Scientist: How does a nanobody grip a helical surface where charged and polar side chains surround a little exposed hydrocarbon? The target is a four helix bundle protein from Eubacteriales.

Target sequence: MNNTQTTHIRDFTQLKVWNRAIDLSDHIYGVLDKFPQYEEYATKTQIIKSANSVSANIAEGNSQCSVKRELYHINIAIGSTMETKSWLLLSLRRNYITQEQFDQINLVINEIVKMLHGYRKKLFMYLEGEEE

Starting nanobody: EVQLVESGGGLVQPGGSLRLSCAASGFSFSIYYMSWVRQAPGKGLEWIGRINVRGSTDYNPSLQSLVTISRDNSKNTLYLQMNSLRAEDTATYYCARPNVLNRDTYDYWGQGTTVTVSS

Co-folded model of the target and the binder:
């Protein structure tokens, strides 16, 4: 008999970190208008791909039955978050985005990184419990 | 300096429609979610809705059939369309800029525009 609470079958849309990753993707789309045409299939494509990969890997990891598989995807999400930051720093240096745009998006990036490290730490604790 | 300036308020008959505008300046409008909030006389703040950078909206369920939020990033302008207005829609209407880390808090508010619905 299930408990009386609403189901907790892994609904990634309720995760704060997934929603913040969606916010990151939205912010990235909000700064693309000043990228020059020669970046269309270079930096512009790469930053979109890395930003969208954050939320995708959170969703894919959260749906896994295996803690090890979940951890694998969470590590990819962390890497994709840092890759997105790298593209933003490059874009700032090339004057495709403003310092204000970078600073505000970086606040979102930093929050995502903190949440993903917390998530990863929780998964490590589960792995240690399983070994005992 | 960040400024949000609402306009388009006024007197309207019950059943009528009204479109409010919010002119934004002093910040990169295109990267921010924006919200409309209202306050009826003697009442607390009531959230109307929020719009993301690409135009997708999220509404207060009690108002969603009455309102449409839109934005024009090329003009740095936020809009609120209201239809089938009733006396209880009399309020001061504010545009506000949500905080990027907590969408339930606001960094900046406009001065508001007053809508009066009366027969």
């Amino acid at each position: 008999m299930n408990n009386t609470q609403t189901t907790h079958i892994r609904d990634f849309t309720q995760l704060k970190v997934w929603n913040r990753a969606i916010d990151l993707s939205d912010h990235i789309y909000g700064v693309l208008d000043k990228f020059p045409q020669y970046e269309e299939y270079a930096t512009k494509t790469q930053i979109i791909k890395s930003a969208n990969s954050v939320s995708a890997n959170i969703a894919e990891g959260n749906s896994q039955c295996s803690v090890k598989r979940e951890l694998y995807h969470i590590n990819i999400a962390i890497g994709s978050t840092m890759e997105t930051k790298s593209w933003l720093l490059l874009s700032l240096r090339r004057n495709y985005i403003t310092q204000e745009q970078f600073d505000q998006i970086n606040l979102v990036i930093n929050e995502i990184v903190k949440m993903l490290h917390g998530y990863r730490k929780k998964l490590f604790m589960y792995l240690e419990g399983e070994e005992e | 300096e960040v400024q949000l300036v609402e306009s388009g308020g006024g007197l309207v008959q019950p059943g009528g429609s009204l479109r409010l505008s919010c002119a934004a300046s002093g910040f990169s409008f295109s990267i921010y979610y924006m919200s409309w909030v209202r306050q009826a006389p003697g009442k607390g703040l009531e959230w109307i809705g929020r719009i993301n950078v690409r135009g997708s909206t999220d509404y207060n369920p009690s108002l969603q059939s009455l309102v449409t939020i839109s934005r024009d990033n090329s003009k740095n302008t936020l809009y609120l369309q209201m239809n089938s207005l009733r006396a209880e829609d009399t309020a001061t209407y504010y545009c506000a800029r949500p905080n990027v880390l907590n969408r339930d808090t606001y960094d900046y508010w406009g001065q508001g525009t007053t809508v009066t619905v009366s027969s």

Colleague: None of these binders has been made or assayed; structures and binding effects alike are predictions. Numbering is sequential along each chain. Each candidate modifies the template, the best design so far.

Scientist: In the binder's CDR1, Tyr32 hydrogen-bonds to target Gln104; in CDR3, Leu101 rests against target Leu107, Val108 and Glu111. Does proline in place of Tyr32, with arginine in place of Leu101, outperform the template?

Colleague: No, it is predicted to underperform. No reliable pose emerges, and either substitution could be responsible.

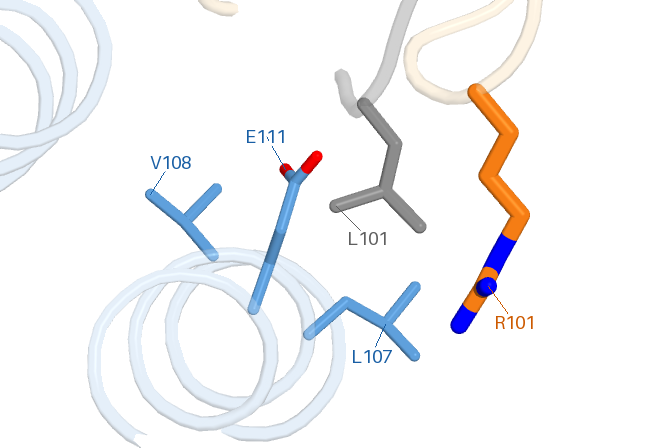
Arginine (orange) in place of Leu101 (gray), overlaid on the template pose beside target Leu107, Val108 and Glu111 (blue). Only one of the repeated predictions is pictured each time, with dashes for its possible hydrogen bonds; the description keeps to bonds found in a majority of the models.

Scientist: Binder Phe27 grazes target Glu100. What happens with tyrosine in place of Phe27 and lysine in place of Leu101?

Colleague: Predicted binding weakens, and placement is uncertain. Lysine's charge may suit the hydrophobic patch poorly, though its effect isn't isolated.

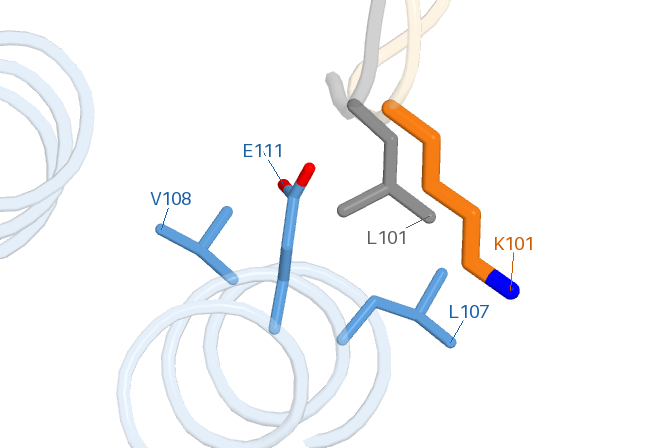
Lysine in place of Leu101, overlaid near target Leu107, Val108 and Glu111.

Scientist: Would arginine in place of Leu101, alone, mature affinity?

Colleague: No, it erodes predicted affinity and leaves no dependable pose. Despite target Glu111 nearby, this patch seems to prefer hydrocarbon to a positive charge.

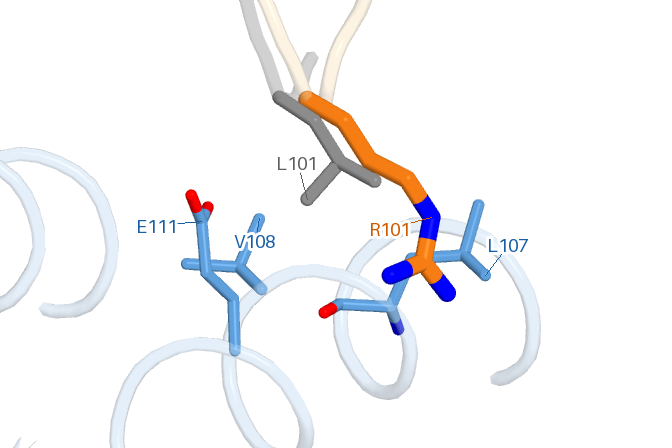
Arginine in place of Leu101, overlaid near target Leu107, Val108 and Glu111.

Scientist: CDR2's Val53 touches target Asp26. Is binding better or worse with proline in place of Val53 and tyrosine in place of Leu101?

Colleague: Worse, the predictions say, with no settled pose. Tyrosine may be too bulky, but the substitutions aren't separated.

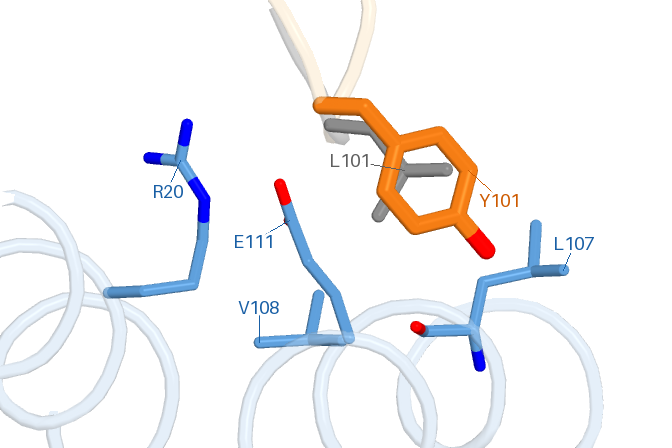
Tyrosine in place of Leu101, overlaid near target Arg20, Leu107, Val108 and Glu111.

Scientist: CDR3's Arg103 forms a salt bridge with target Asp23 but lies near target Arg20. Does asparagine in place of Arg103 loosen the hold?

Colleague: Yes, the modelled hold is reduced and the pose doubtful. Losing the bridge probably outweighs any relief from repulsion.

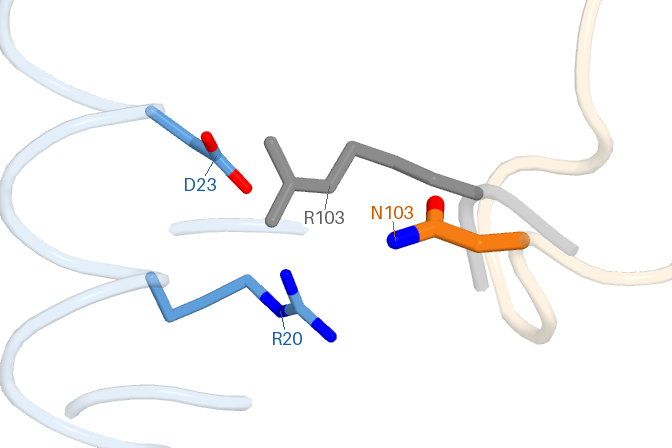
Asparagine in place of Arg103, overlaid near target Arg20 and Asp23.

Scientist: CDR1's Ser28 hydrogen-bonds to target Glu100 and Gln101. True or false: lysine in place of Ser28, with arginine in place of Tyr32, strengthens binding.

Colleague: False; computed binding weakens, without a clear pose. Long cationic side chains may disrupt the existing hydrogen bonds.

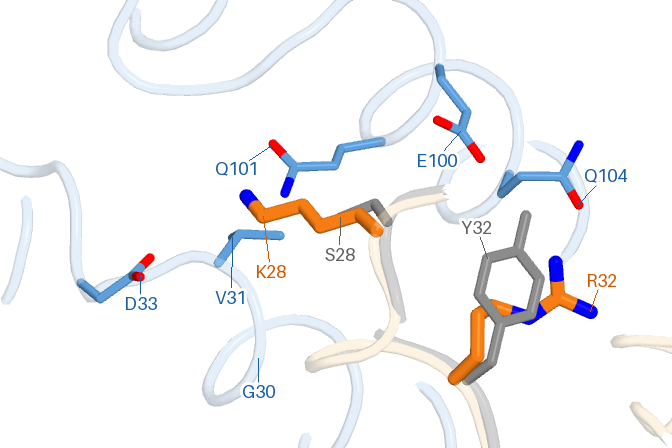
Lysine in place of Ser28 and arginine in place of Tyr32, overlaid near target Glu100, Gln101 and Gln104.

Scientist: CDR2's Arg54 leans on target Tyr29. Does aspartate in place of Arg54 outperform the template?

Colleague: No, it is expected to underperform and cannot be placed reliably. Target Asp26 may repel the new carboxylate.

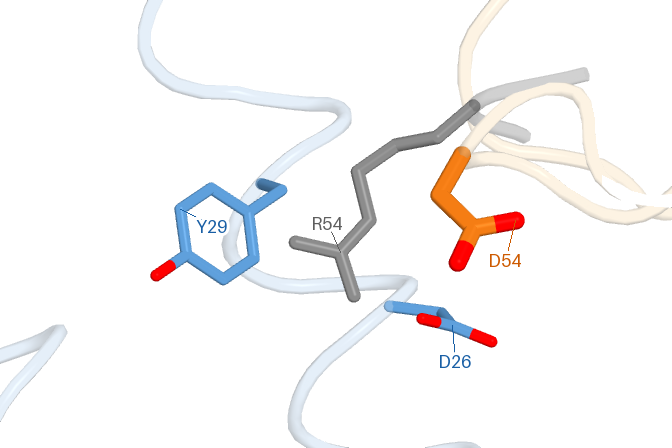
Aspartate in place of Arg54, overlaid near target Asp26 and Tyr29.

Scientist: What happens with histidine in place of Ser28, beside target Gln101, and tryptophan in place of Arg103, the partner of target Asp23?

Colleague: Modelled binding weakens, with the pose unresolved. Tryptophan cannot form the salt bridge, though histidine may also contribute.

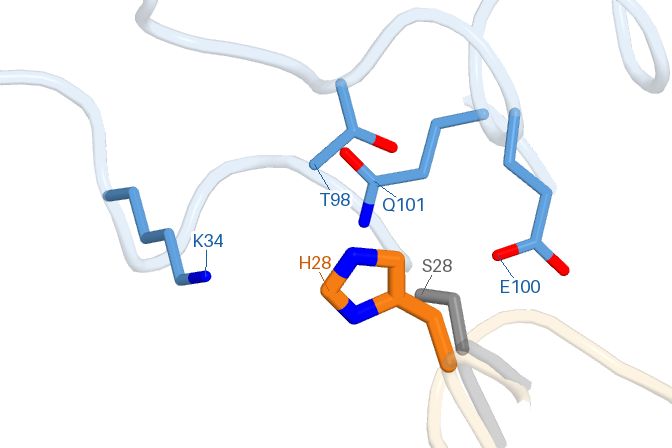
Histidine in place of Ser28, overlaid near target Glu100 and Gln101.

Scientist: Binder Val53 meets target Asp26, while binder Asn102 has no stable partner. Would proline in place of Val53, with aspartate in place of Asn102, mature affinity?

Colleague: Yes, predicted affinity rises, and this becomes the template. Pro53 keeps that contact and Asp102 brushes target Arg20. Binder Ser30, Tyr33 and Asn52 gain packing against target Gly30, His27 and Asp26, respectively. Proline may steady CDR2, but neither substitution earns sole credit.

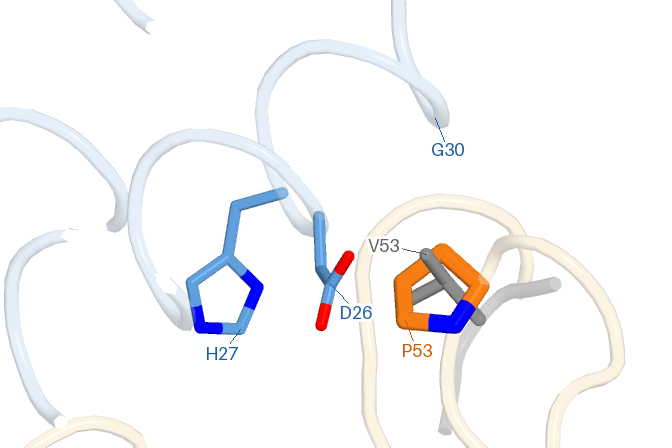
Proline in place of Val53, near target Asp26, His27 and Gly30.

Scientist: Is binding better or worse with valine in place of Pro53 and tyrosine in place of Arg103, which contact target Asp26 and Asp23, respectively?

Colleague: Far worse in the predictions, with no trustworthy pose. Removing both the salt bridge and proline's rigidity could explain it.

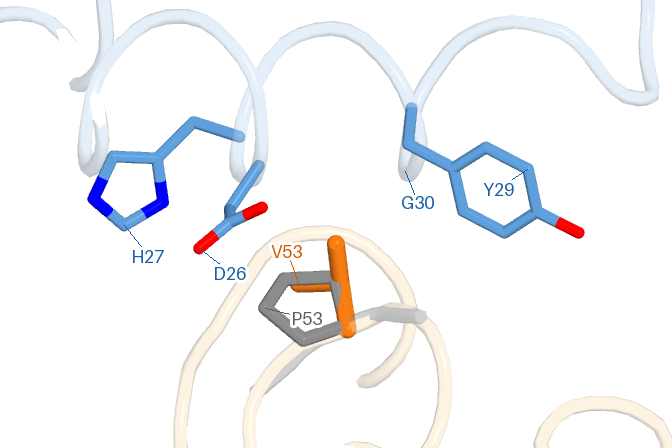
Valine in place of Pro53, overlaid near target Asp26, His27, Tyr29 and Gly30.

Scientist: Binder Ser28 lies against target Gln101, and binder Leu101 against target Leu107 and Glu111. Does alanine in place of Ser28, with aspartate in place of Leu101, loosen the hold?

Colleague: Yes, the predicted hold drops sharply, and placement is unclear. Aspartate plausibly sacrifices packing and repels Glu111; alanine's share is unknown.

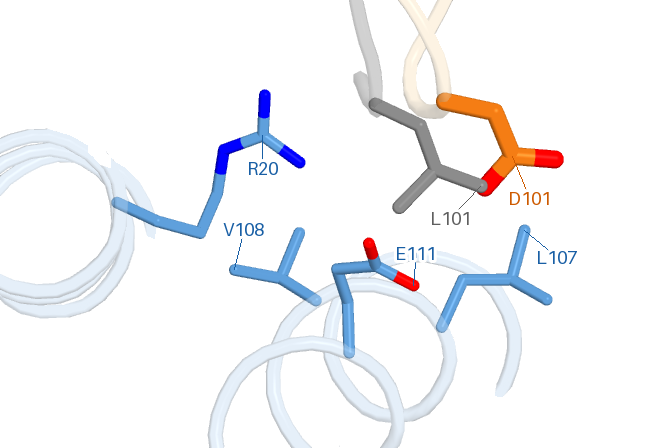
Aspartate in place of Leu101, overlaid near target Arg20, Leu107, Val108 and Glu111.

Scientist: Binder Ser28 also bonds to target Glu100 through its backbone. True or false: glycine in place of Ser28 strengthens binding.

Colleague: False; computed binding is much weaker, with no convincing pose. Glycine may make the loop too flexible.

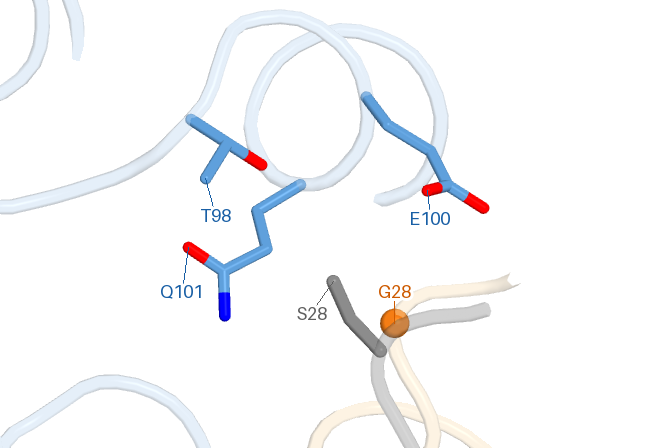
Glycine in place of Ser28, near target Thr98, Glu100 and Gln101.

Scientist: CDR3's Pro98 makes no lasting target contact. Does histidine in place of Pro98 outperform the template?

Colleague: Yes, by a large predicted margin, so it is carried forward. His98 has no steady partner either. Binder Val100 gains contact with target His27, and binder Arg103 bonds to target Asn19's backbone, while some packing on target Gln104 and Leu107 disappears. The effect seems indirect, perhaps through loop shape.

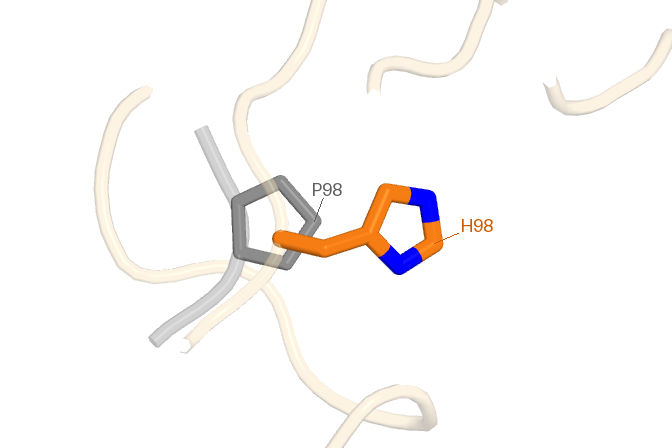
Histidine in place of Pro98, with no target residue close enough to draw.

Scientist: CDR1's Ile31 nestles against target Gly30 and Gln101, and binder Asp102 skims target Arg20. What happens with histidine in place of Ile31 and tryptophan in place of Asp102?

Colleague: Predicted binding gets much weaker, and the pose is uncertain. Either ring might crowd the interface.

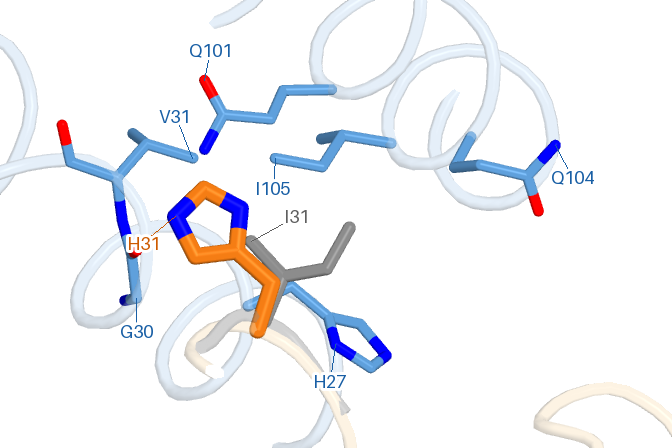
Histidine in place of Ile31, overlaid near target His27, Gly30 and Gln101.

Scientist: Binder Asn99 lacks a regular partner. Would threonine in place of Asn99, with asparagine in place of Asp102 beside target Arg20, mature affinity?

Colleague: Yes, computed affinity improves, giving a new template. The restored Asn102 touches and hydrogen-bonds to Arg20. The backbones of binder Val100 and Arg103 gain bonds to target His27 and Asp23, although binder Tyr33 and Asn52 each lose one. Asn102 originally had no stable contact, so the surrounding loop probably matters.

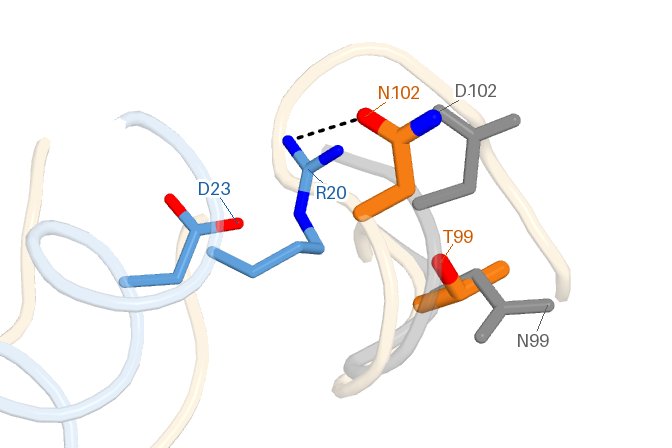
Asparagine in place of Asp102 and threonine in place of Asn99, with target Arg20 and Asp23.

Scientist: CDR1's Tyr33 hydrogen-bonds to target Asp26 and lies against target His27. Is binding better or worse with glutamine in place of Tyr33?

Colleague: It is expected to be far worse. Gln33 keeps no consistent contact, suggesting that a flexible amide cannot replace the ring and its hydroxyl.

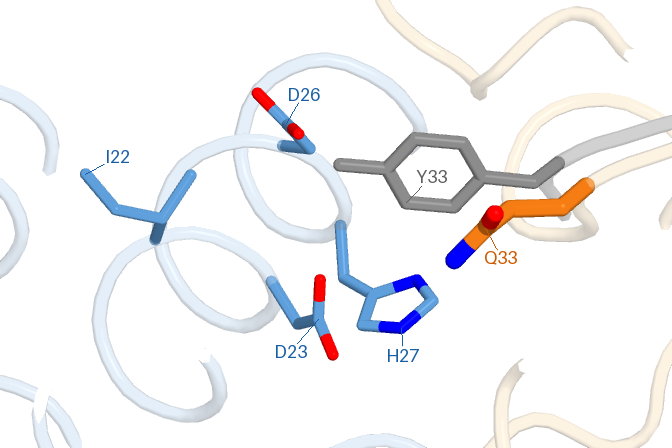
Glutamine in place of Tyr33, near target Ile22, Asp23, Asp26 and His27.

Scientist: Binder Tyr32 bonds to target Gln104, and binder Arg54 now forms a salt bridge with target Asp26. Does serine in place of Tyr32, with isoleucine in place of Arg54, loosen the hold?

Colleague: Yes, the modelled hold is greatly reduced. Ile54 still touches target Tyr29, but both polar links vanish and binder Val100 loses contacts. Any of these losses could matter.

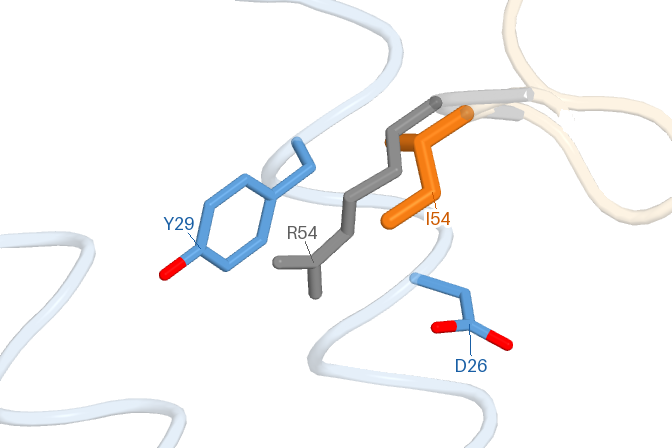
Isoleucine in place of Arg54, near target Asp26 and Tyr29.

Scientist: Binder Ser28 and Asn102 hydrogen-bond to target Gln101 and Arg20, respectively. True or false: glycine in place of Ser28, with serine in place of Asn102, strengthens binding.

Colleague: False; predicted binding weakens. Gly28 retains the backbone bond to target Glu100, but both side-chain bonds disappear, probably outweighing new contacts elsewhere in CDR1.

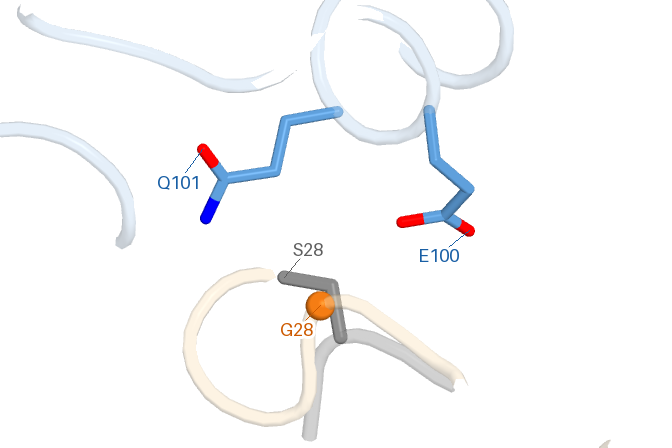
Glycine in place of Ser28, near target Glu100 and Gln101.

Scientist: Which design comes out best?

Colleague: The one with proline in place of Val53, histidine in place of Pro98 and threonine in place of Asn99. It is predicted to bind far better than the start, with a confidently modelled interface.

Final sequence: EVQLVESGGGLVQPGGSLRLSCAASGFSFSIYYMSWVRQAPGKGLEWIGRINPRGSTDYNPSLQSLVTISRDNSKNTLYLQMNSLRAEDTATYYCARHTVLNRDTYDYWGQGTTVTVSS

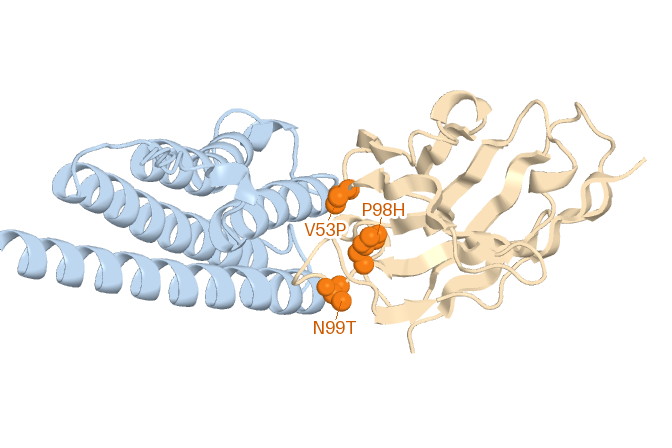
The final complex, with the target pale blue, the binder pale orange and the changed side chains as orange spheres.

Scientist: So what does this target want from a binder?

Colleague: The predictions favor arginines at binder positions 54 and 103 for target Asp26 and Asp23, and tyrosine at 33 against target Asp26 and His27. They favor aliphatic side chains at binder positions 100 and 101 over the target's Leu107 and Val108 patch, and at 31 against target Gly30. Binder Ser28, Tyr32 and Asn102 supply hydrogen bonds, while His98, and possibly Pro53 and Thr99, may help shape the loops. The predictions argue against charge at binder position 101, glycine at 28, an acid at 54, and giving up Tyr33 or Arg103.